# Substitutions in a minibinder against a DUF86 protein

Target, a DUF86 domain-containing protein from Actinomycetes: MSRTPHELLGEAIAHLDALHRHLERGTIDDETVADAVSLRLASMIETLQRGATELTTDLFGDEWSVIWAMRNRIAHGYAWIDIATVRATVSEDLPAVEATLRALLEKTASDES

Starting design, a 63-residue minibinder: MSEEAREAIKKAVEEQREKRRKRAEEYKEENPGASPEEIEDNAAFFTLIELLASVLSIIINNS

This is the structural model for those sequences.
């Protein structure tokens, strides 16, 4: 059973909330914290990719194949992601993504009964 | 899906492809000896989250 856009966004944001809780308890420089944060980012990627696929009947050619390949790599070998990359993602990229996702969550709540 | 939304997604994908290439170059410079797989994984990890959020935003706002 597919989820509504609102439910999918809520799932992604739950991973972000868990990520923030990890960073409140420890430093990204701790390998255990970095692994937990990386897992949440990977789970968010999987959720967002699933959401994009479910919301459109069109799959985009070579770009979707790259996204699927990256998903499979994360699922099989997330330990190949350097801790500096995880740190940069959290500090540089994630704030704008989170703002976007939260705005969409509000929008989809108003569009659903 | 509208023609405008399809075109916006294509543009976002191309912009992220260029960003991935640039990040891969930076990663390789910072990590001499990194395998092609390591470089690709780290470059894509950086950009994939942004791309997926953008794609979803376009789909939802144009549906």
């Amino acid at each position: 059973m597919s989820r509504t856009p609102h439910e999918l966004l809520g799932e992604a944001i739950a991973h972000l909330d868990a990520l923030h809780r990890h960073l409140e308890r420890g430093t990204i420089d701790d390998e255990t914290v970095a692994d937990a944060v990386s897992l949440r980012l990977a789970s968010m990627i999987e959720t967002l990719q699933r959401g994009a696929t479910e919301l459109t009947t069109d799959l985009f050619g070579d770009e979707w194949s790259v996204i699927w390949a990256m998903r499979n790599r994360i699922a099989h070998g997330y330990a190949w992601i350097d801790i500096a990359t995880v740190r940069a993602t959290v500090s540089e990229d994630l704030p704008a993504v989170e703002a976007t996702l939260r705005a969409l969550l509000e929008k989809t709540a108003s569009d659903e009964s | 899906m509208s023609e405008e939304a399809r075109e916006a997604i294509k543009k976002a994908v191309e912009e992220q492809r260029e960003k991935r290439r640039k990040r891969a170059e930076e990663y390789k410079e910072e990590n001499p000896g990194a395998s092609p797989e390591e470089i690709e994984d780290n470059a894509a990890f950086f950009t994939l989250i942004e791309l997926l959020a953008s794609v979803l935003s376009i789909i939802i706002n144009n549906s």

The site is mostly helical. The binder's second helix lies along a hydrophobic stretch that includes target Leu41, Ile45, Leu48, Met70 and Val97, bordered by target Arg73, Glu92, Asp93 and the Trp80–Asp82 loop. Its first helix passes target Asp58 and Glu63.

All structures and binding changes here come from computational prediction, not measurement.

## Step 1. N42R and I60E

Binder Asn42 hydrogen-bonds to target Thr85 and the backbone of target Trp80 and Asp82. Binder Ile60 rests against target Leu104, Lys107 and Thr108. The N42R/I60E variant is predicted to bind less avidly than the starting design, which is kept.

The binder shifts position. Arg42 trades the hydrogen bonds for salt bridges to target Glu92 and Asp93, while Glu60 sits near the like charge of target Glu112. Losing the loop's hold and adding repulsion may both contribute.

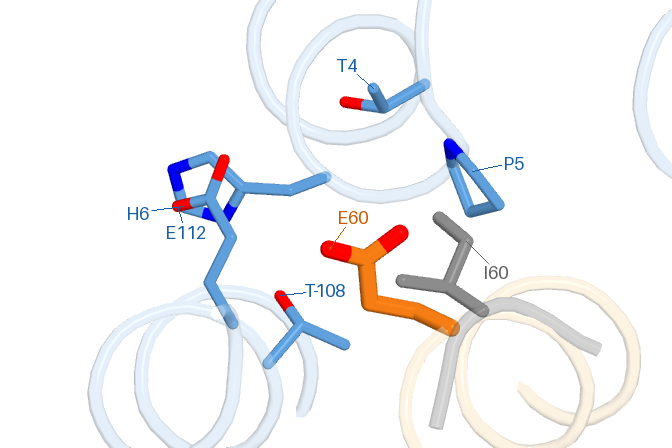
I60E near target Pro5, Thr108 and Glu112, with the old binder overlaid on the new pose, the old side chain gray, the new one orange and target residues blue. The close-ups each come from a single predicted structure, whose polar contacts are dashed; only those that persist from model to model count as bonds in the text.

## Step 2. N42V, L48I and I59W

Binder Asn42 hydrogen-bonds to the target loop, Leu48 touches target Ile67 and Met70, and Ile59 meets target Leu55 and Thr56. According to the prediction, these substitutions make the binder worse at holding the target.

Val42 touches target Trp80 and Thr85, Ile48 meets target Ile45 and Ile67, and Trp59 reaches target Pro5 and Leu55. Valine's side chain cannot hydrogen-bond, a plausible cost, though the three effects cannot be separated.

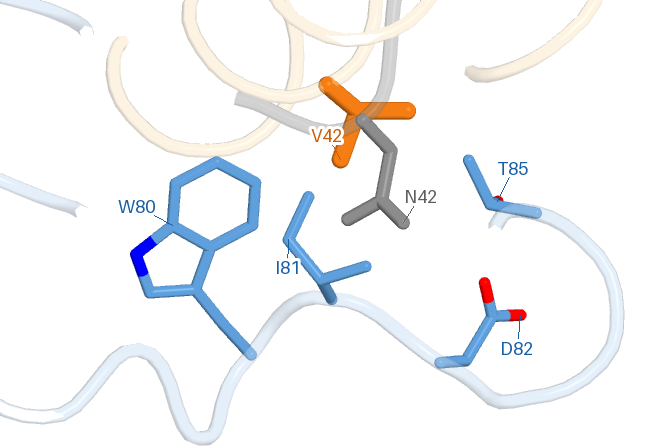
N42V beside target Trp80, Ile81, Asp82 and Thr85.

## Step 3. D41W and S57V

Binder Asp41 forms a salt bridge with target Arg73, and Ser57 touches target Leu104. This substitution set is predicted to underperform the best design so far.

Trp41 lies against target Ala69, Met70 and Arg73, and Val57 stays on target Leu104. Binder positions 40 and 41 both lose their salt bridges to target Arg73, suggesting that the large ring disturbs its surroundings.

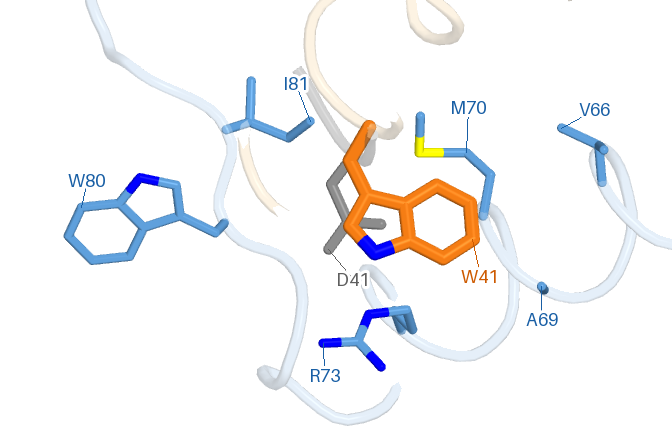
D41W among target Ala69, Met70, Arg73 and Trp80.

## Step 4. Y27G and N61D

Binder Tyr27 leans on target Asp82, and Asn61 on target Lys107. The Y27G/N61D variant is expected to bind less avidly than the best design so far.

Asp61 gains a salt bridge to target Lys107, but Gly27 has no stable contact, and binder Glu37 and Glu40 lose interactions with target Arg73. Glycine may loosen the first helix as well as removing the ring.

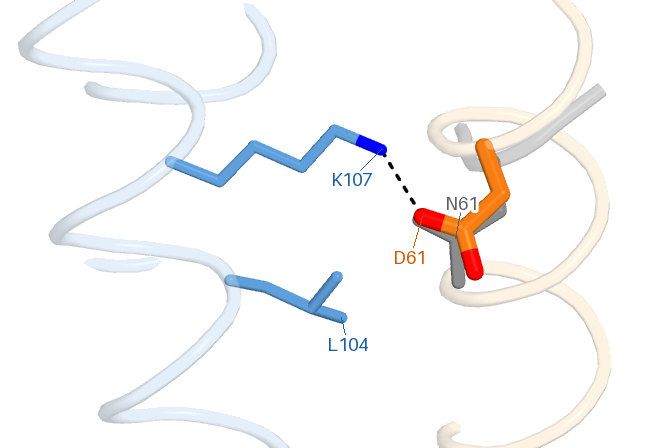
N61D beside target Leu104 and Lys107.

## Step 5. R17P, F46Y and N61T

Binder Arg17 pairs with target Glu63, Phe46 covers target Ala88, Thr89 and Asp93, and Asn61 touches target Lys107. The prediction is that these substitutions weaken the binder's hold.

Pro17 touches target Glu63 without a salt bridge, Tyr46 sits on target Thr85 and Ala88, and Thr61 disengages. Proline inside a helix is a likely liability, although any of the three could contribute.

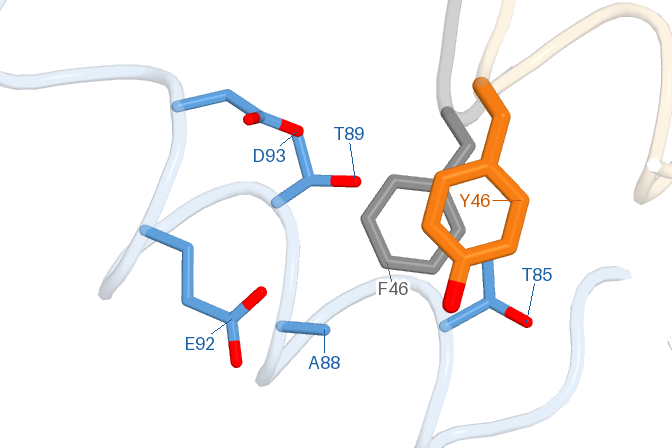
F46Y near target Thr85, Ala88, Thr89 and Asp93.

## Step 6. I9S and F46W

Binder Ile9 only grazes target Phe60, while Phe46 lies on target Ala88, Thr89 and Asp93. In predicted binding, this pair falls behind the best design so far.

Ser9 hydrogen-bonds to the backbone of target Leu59, and Trp46 meets target Thr85 and Ala88. Binder Phe45 and Ile49 both lose target Ile45, so the larger ring may unsettle the neighboring hydrophobic packing.

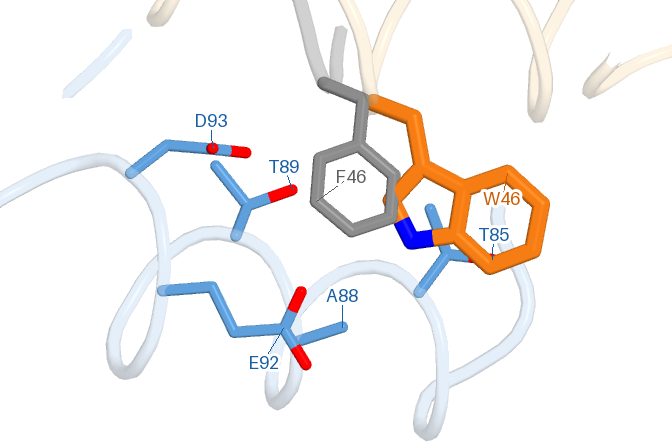
F46W near target Thr85, Ala88, Glu92 and Asp93.

## Step 7. E37K, F46Y and I60A

Binder Glu37 touches target Arg73, Phe46 covers target Ala88, Thr89 and Asp93, and Ile60 spans target Leu104, Lys107 and Thr108. This variant is predicted to bind less avidly than the starting design, still the best design so far.

Lys37 makes no lasting contact, Tyr46 only skims the surface, and Ala60 retains just target Leu104. Thinner packing probably explains the loss.

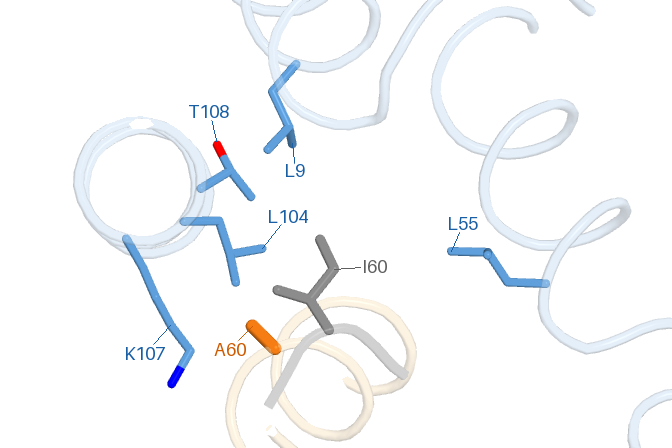
I60A among target Leu55, Leu104, Lys107 and Thr108.

## Step 8. D41S and E50Q

Binder Asp41 pairs with target Arg73, while Glu50 sits close to target Asp93, another negative charge. According to the prediction, D41S/E50Q makes the binder better at holding the target. Both substitutions carry forward.

Ser41 brushes the surface around target Gly77, and Gln50 rests on target Val97. Salt bridges disappear at binder positions 17, 20 and 41, while binder Glu40 now nestles against target Arg73. Relief of repulsion at 50, a smaller side chain at 41, or both could explain the gain.

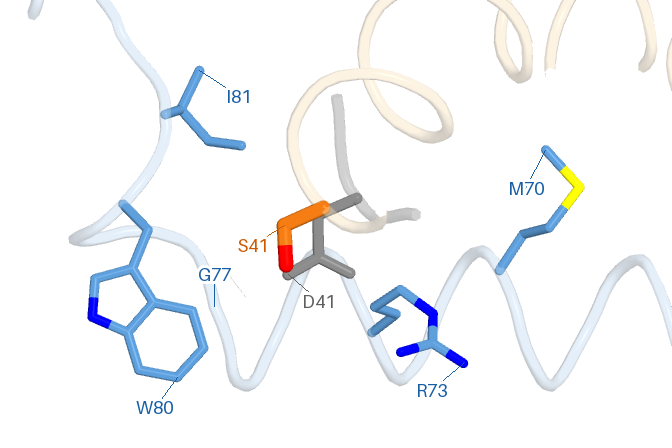
D41S near target Arg73, Gly77, Trp80 and Ile81.

## Step 9. K10R and S63A

Binder Lys10 touches target Glu63, and the binder's terminal Ser63 has no stable partner. This set is predicted to roughly match the best design so far and is not kept.

Arg10 adds a salt bridge to target Glu63, and binder Ala63 remains free. The new bridge apparently adds little, perhaps because water competes for both charges.

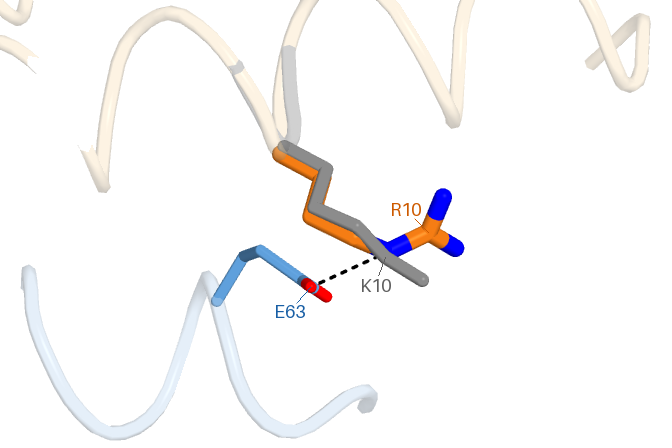
K10R beside target Glu63.

## Step 10. R6K and K10R

Binder Arg6 forms a salt bridge with target Asp58, and Lys10 lies against target Glu63. The R6K/K10R variant is expected to bind less avidly than the best design so far.

Both new side chains settle on target Leu59, and the bridge is gone. Since K10R is tolerated in step 9, R6K is the likelier cause, though the two may act together. Preserving a charge does not guarantee preserving its geometry.

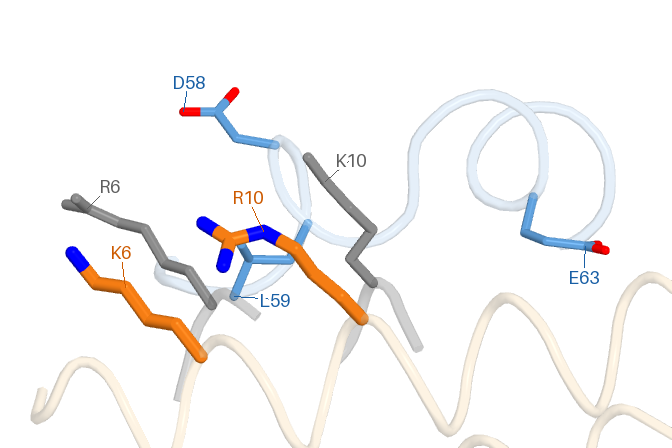
R6K and K10R near target Asp58, Leu59 and Glu63.

## Step 11. S35P, S41A and F46R

Binder Ser35 sits in a loop without steady target contact, and Ser41 brushes the area around target Gly77. Binder Phe46 lies on target Ala88, Thr89, Glu92 and Asp93. The prediction has these substitutions strengthening the binder's hold, and all three carry forward.

Arg46 forms salt bridges with target Glu92 and Asp93 while resting on target Thr85 and Ala88. Ala41 fits against target Gly77, and Pro35 stays off the interface. Arginine plausibly suits this acidic patch better than a ring does, but alanine's fit and a stiffer loop may also help.

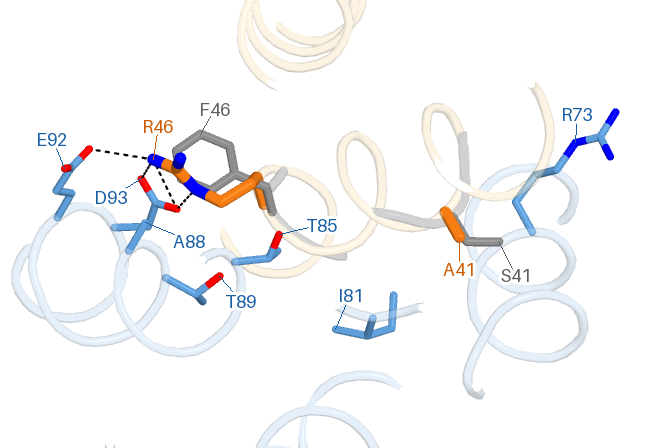
F46R and S41A with target Arg73, Ile81, Glu92 and Asp93.

## Step 12. K10N, E40Y and R46L

Binder Lys10 touches target Glu63, Glu40 pairs with target Arg73, and Arg46 bridges target Glu92 and Asp93. This set is predicted to underperform the best design so far by a wide margin.

Asn10 still meets target Glu63, Tyr40 lies on target Met70 and Arg73, and Leu46 touches target Thr89 and Asp93. Removing charge pairs at two places probably drives the large loss, despite a new bridge from binder Glu37 to target Arg73.

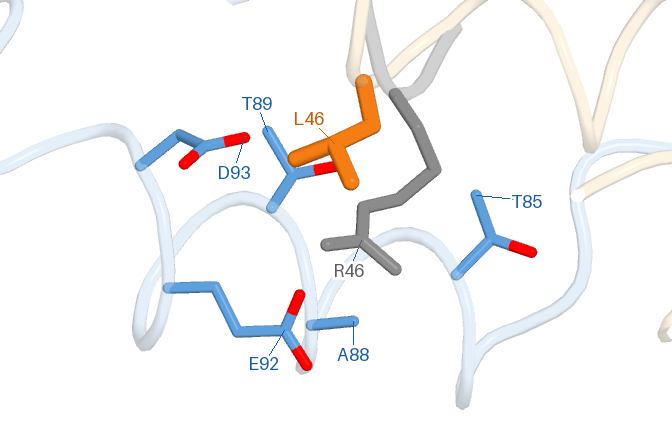
R46L near target Thr89, Glu92 and Asp93.

## Step 13. R46F and Q50E

Both substitutions restore starting residues. Binder Arg46 pairs with target Glu92 and Asp93, and Gln50 touches target Val97. The R46F/Q50E variant is predicted to bind less avidly than the best design so far.

Phe46 covers the acidic patch without balancing its charge, and Glu50 again approaches target Asp93. Binder Lys19 and Arg23 form bridges to the patch, evidently too little compensation. This supports the charge interpretation of steps 8 and 11 without separating the two positions.

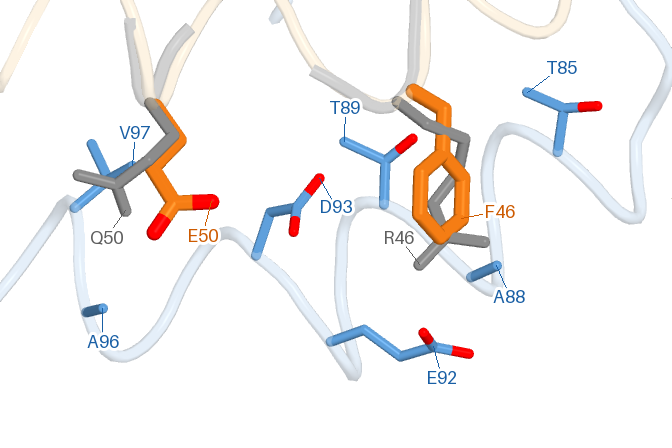
R46F and Q50E near target Glu92, Asp93 and Val97.

## Step 14. M1L and A41L

Binder Met1 touches target Asp58 and Phe60, with a backbone hydrogen bond to the former. Binder Ala41 sits against target Gly77. According to the prediction, this pair leaves the binder worse at holding the target.

Leu1 only grazes target Thr56, while binder Leu41 contacts target Arg73, Trp80 and Ile81. Binder Ile9, Lys10 and Val13 also lose contacts. Crowding at 41 or a looser first helix could be responsible.

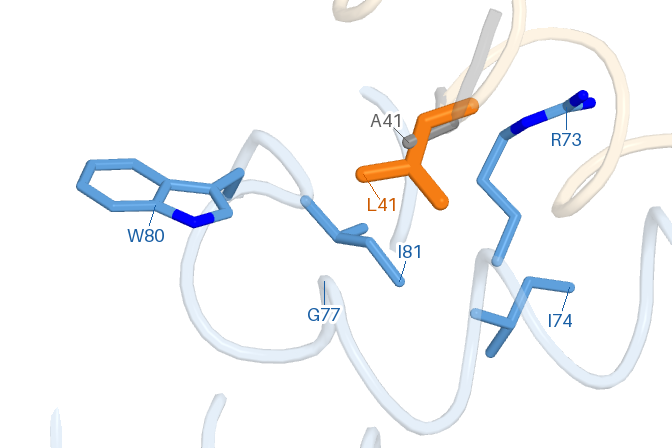
A41L among target Arg73, Gly77, Trp80 and Ile81.

## Step 15. A41R, N42D and A44L

Binder Ala41 meets target Gly77, Asn42 hydrogen-bonds to the target loop and Thr85, and Ala44 touches target Met70 and Ile74. The computed binding of this set falls short of the best design so far.

Arg41 touches target Ile81, and Leu44 keeps only target Met70. Asp42 retains the bond to target Thr85 but loses those to the loop backbone, plausibly because it lacks asparagine's amide donor. Added bulk at 41 and 44 may compound this.

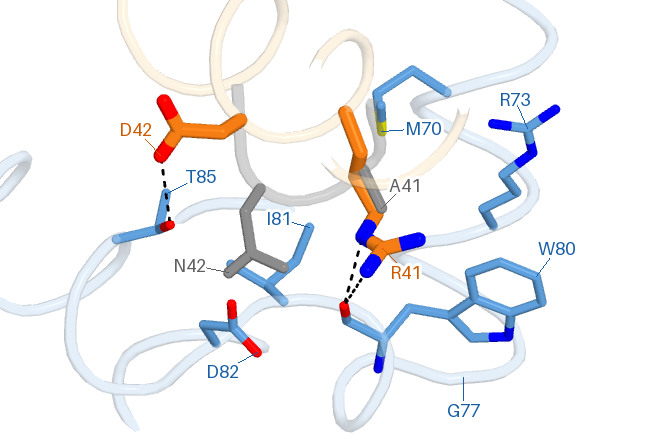
N42D and A41R near target Trp80, Ile81, Asp82 and Thr85.

## Step 16. K10R and E14R

Binder Lys10 touches target Glu63, while Glu14 has no regular target partner. The K10R/E14R variant is expected to bind about as well as the best design so far and is not kept.

Neither arginine engages the target steadily, consistent with peripheral positions. Binder Ile59 loses target Leu55, a distant change that the local contacts do not explain.

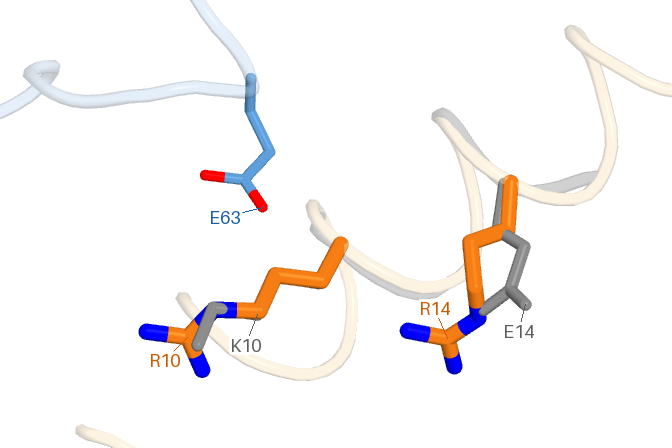
K10R and E14R with target Glu63.

## The resulting design

The overall best comes from step 11 and is predicted to bind far better than the start. It carries S35P, D41A (by way of serine), F46R and E50Q.

Final sequence: MSEEAREAIKKAVEEQREKRRKRAEEYKEENPGAPPEEIEANAAFRTLIQLLASVLSIIINNS

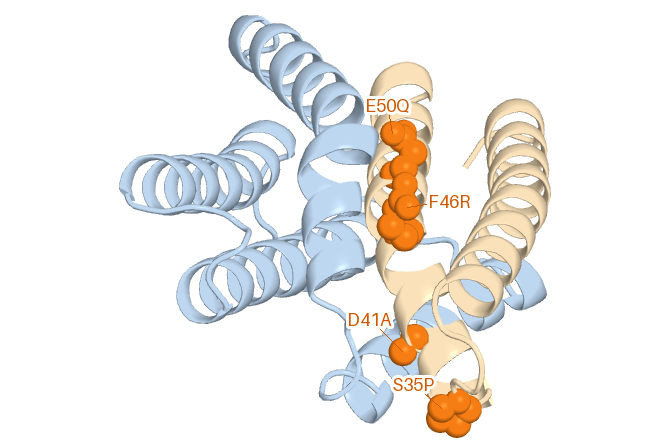
The whole final complex, with the target pale blue, the binder pale orange and side chains that differ from the start as orange spheres.

## What this target wants from a binder

The predictions favor a hydrophobic helix face with well-matched polar edges. Binder Phe45, Leu48, Ile49 and Leu52 form the modelled core, though only Leu48 is varied here. Binder Ile59 and Ile60 extend it toward target Leu55 and Leu104.

Because every step combines substitutions, preferences at single positions are inferences. The favored binder has arginine at 46 for target Glu92 and Asp93, neutral glutamine at 50, and a small residue at 41 facing target Gly77. It keeps Asn42 for the target loop backbone, Glu40 for target Arg73 and Arg6 for target Asp58.

The predictions disfavor designs with bulk at binder position 41, aromatic rings or leucine at 46, an acid at 50 or 60, lost hydrogen bonds at 42, or glycine or proline within the first helix. Arginine at binder positions 10 and 14 appears tolerated but brings no predicted gain.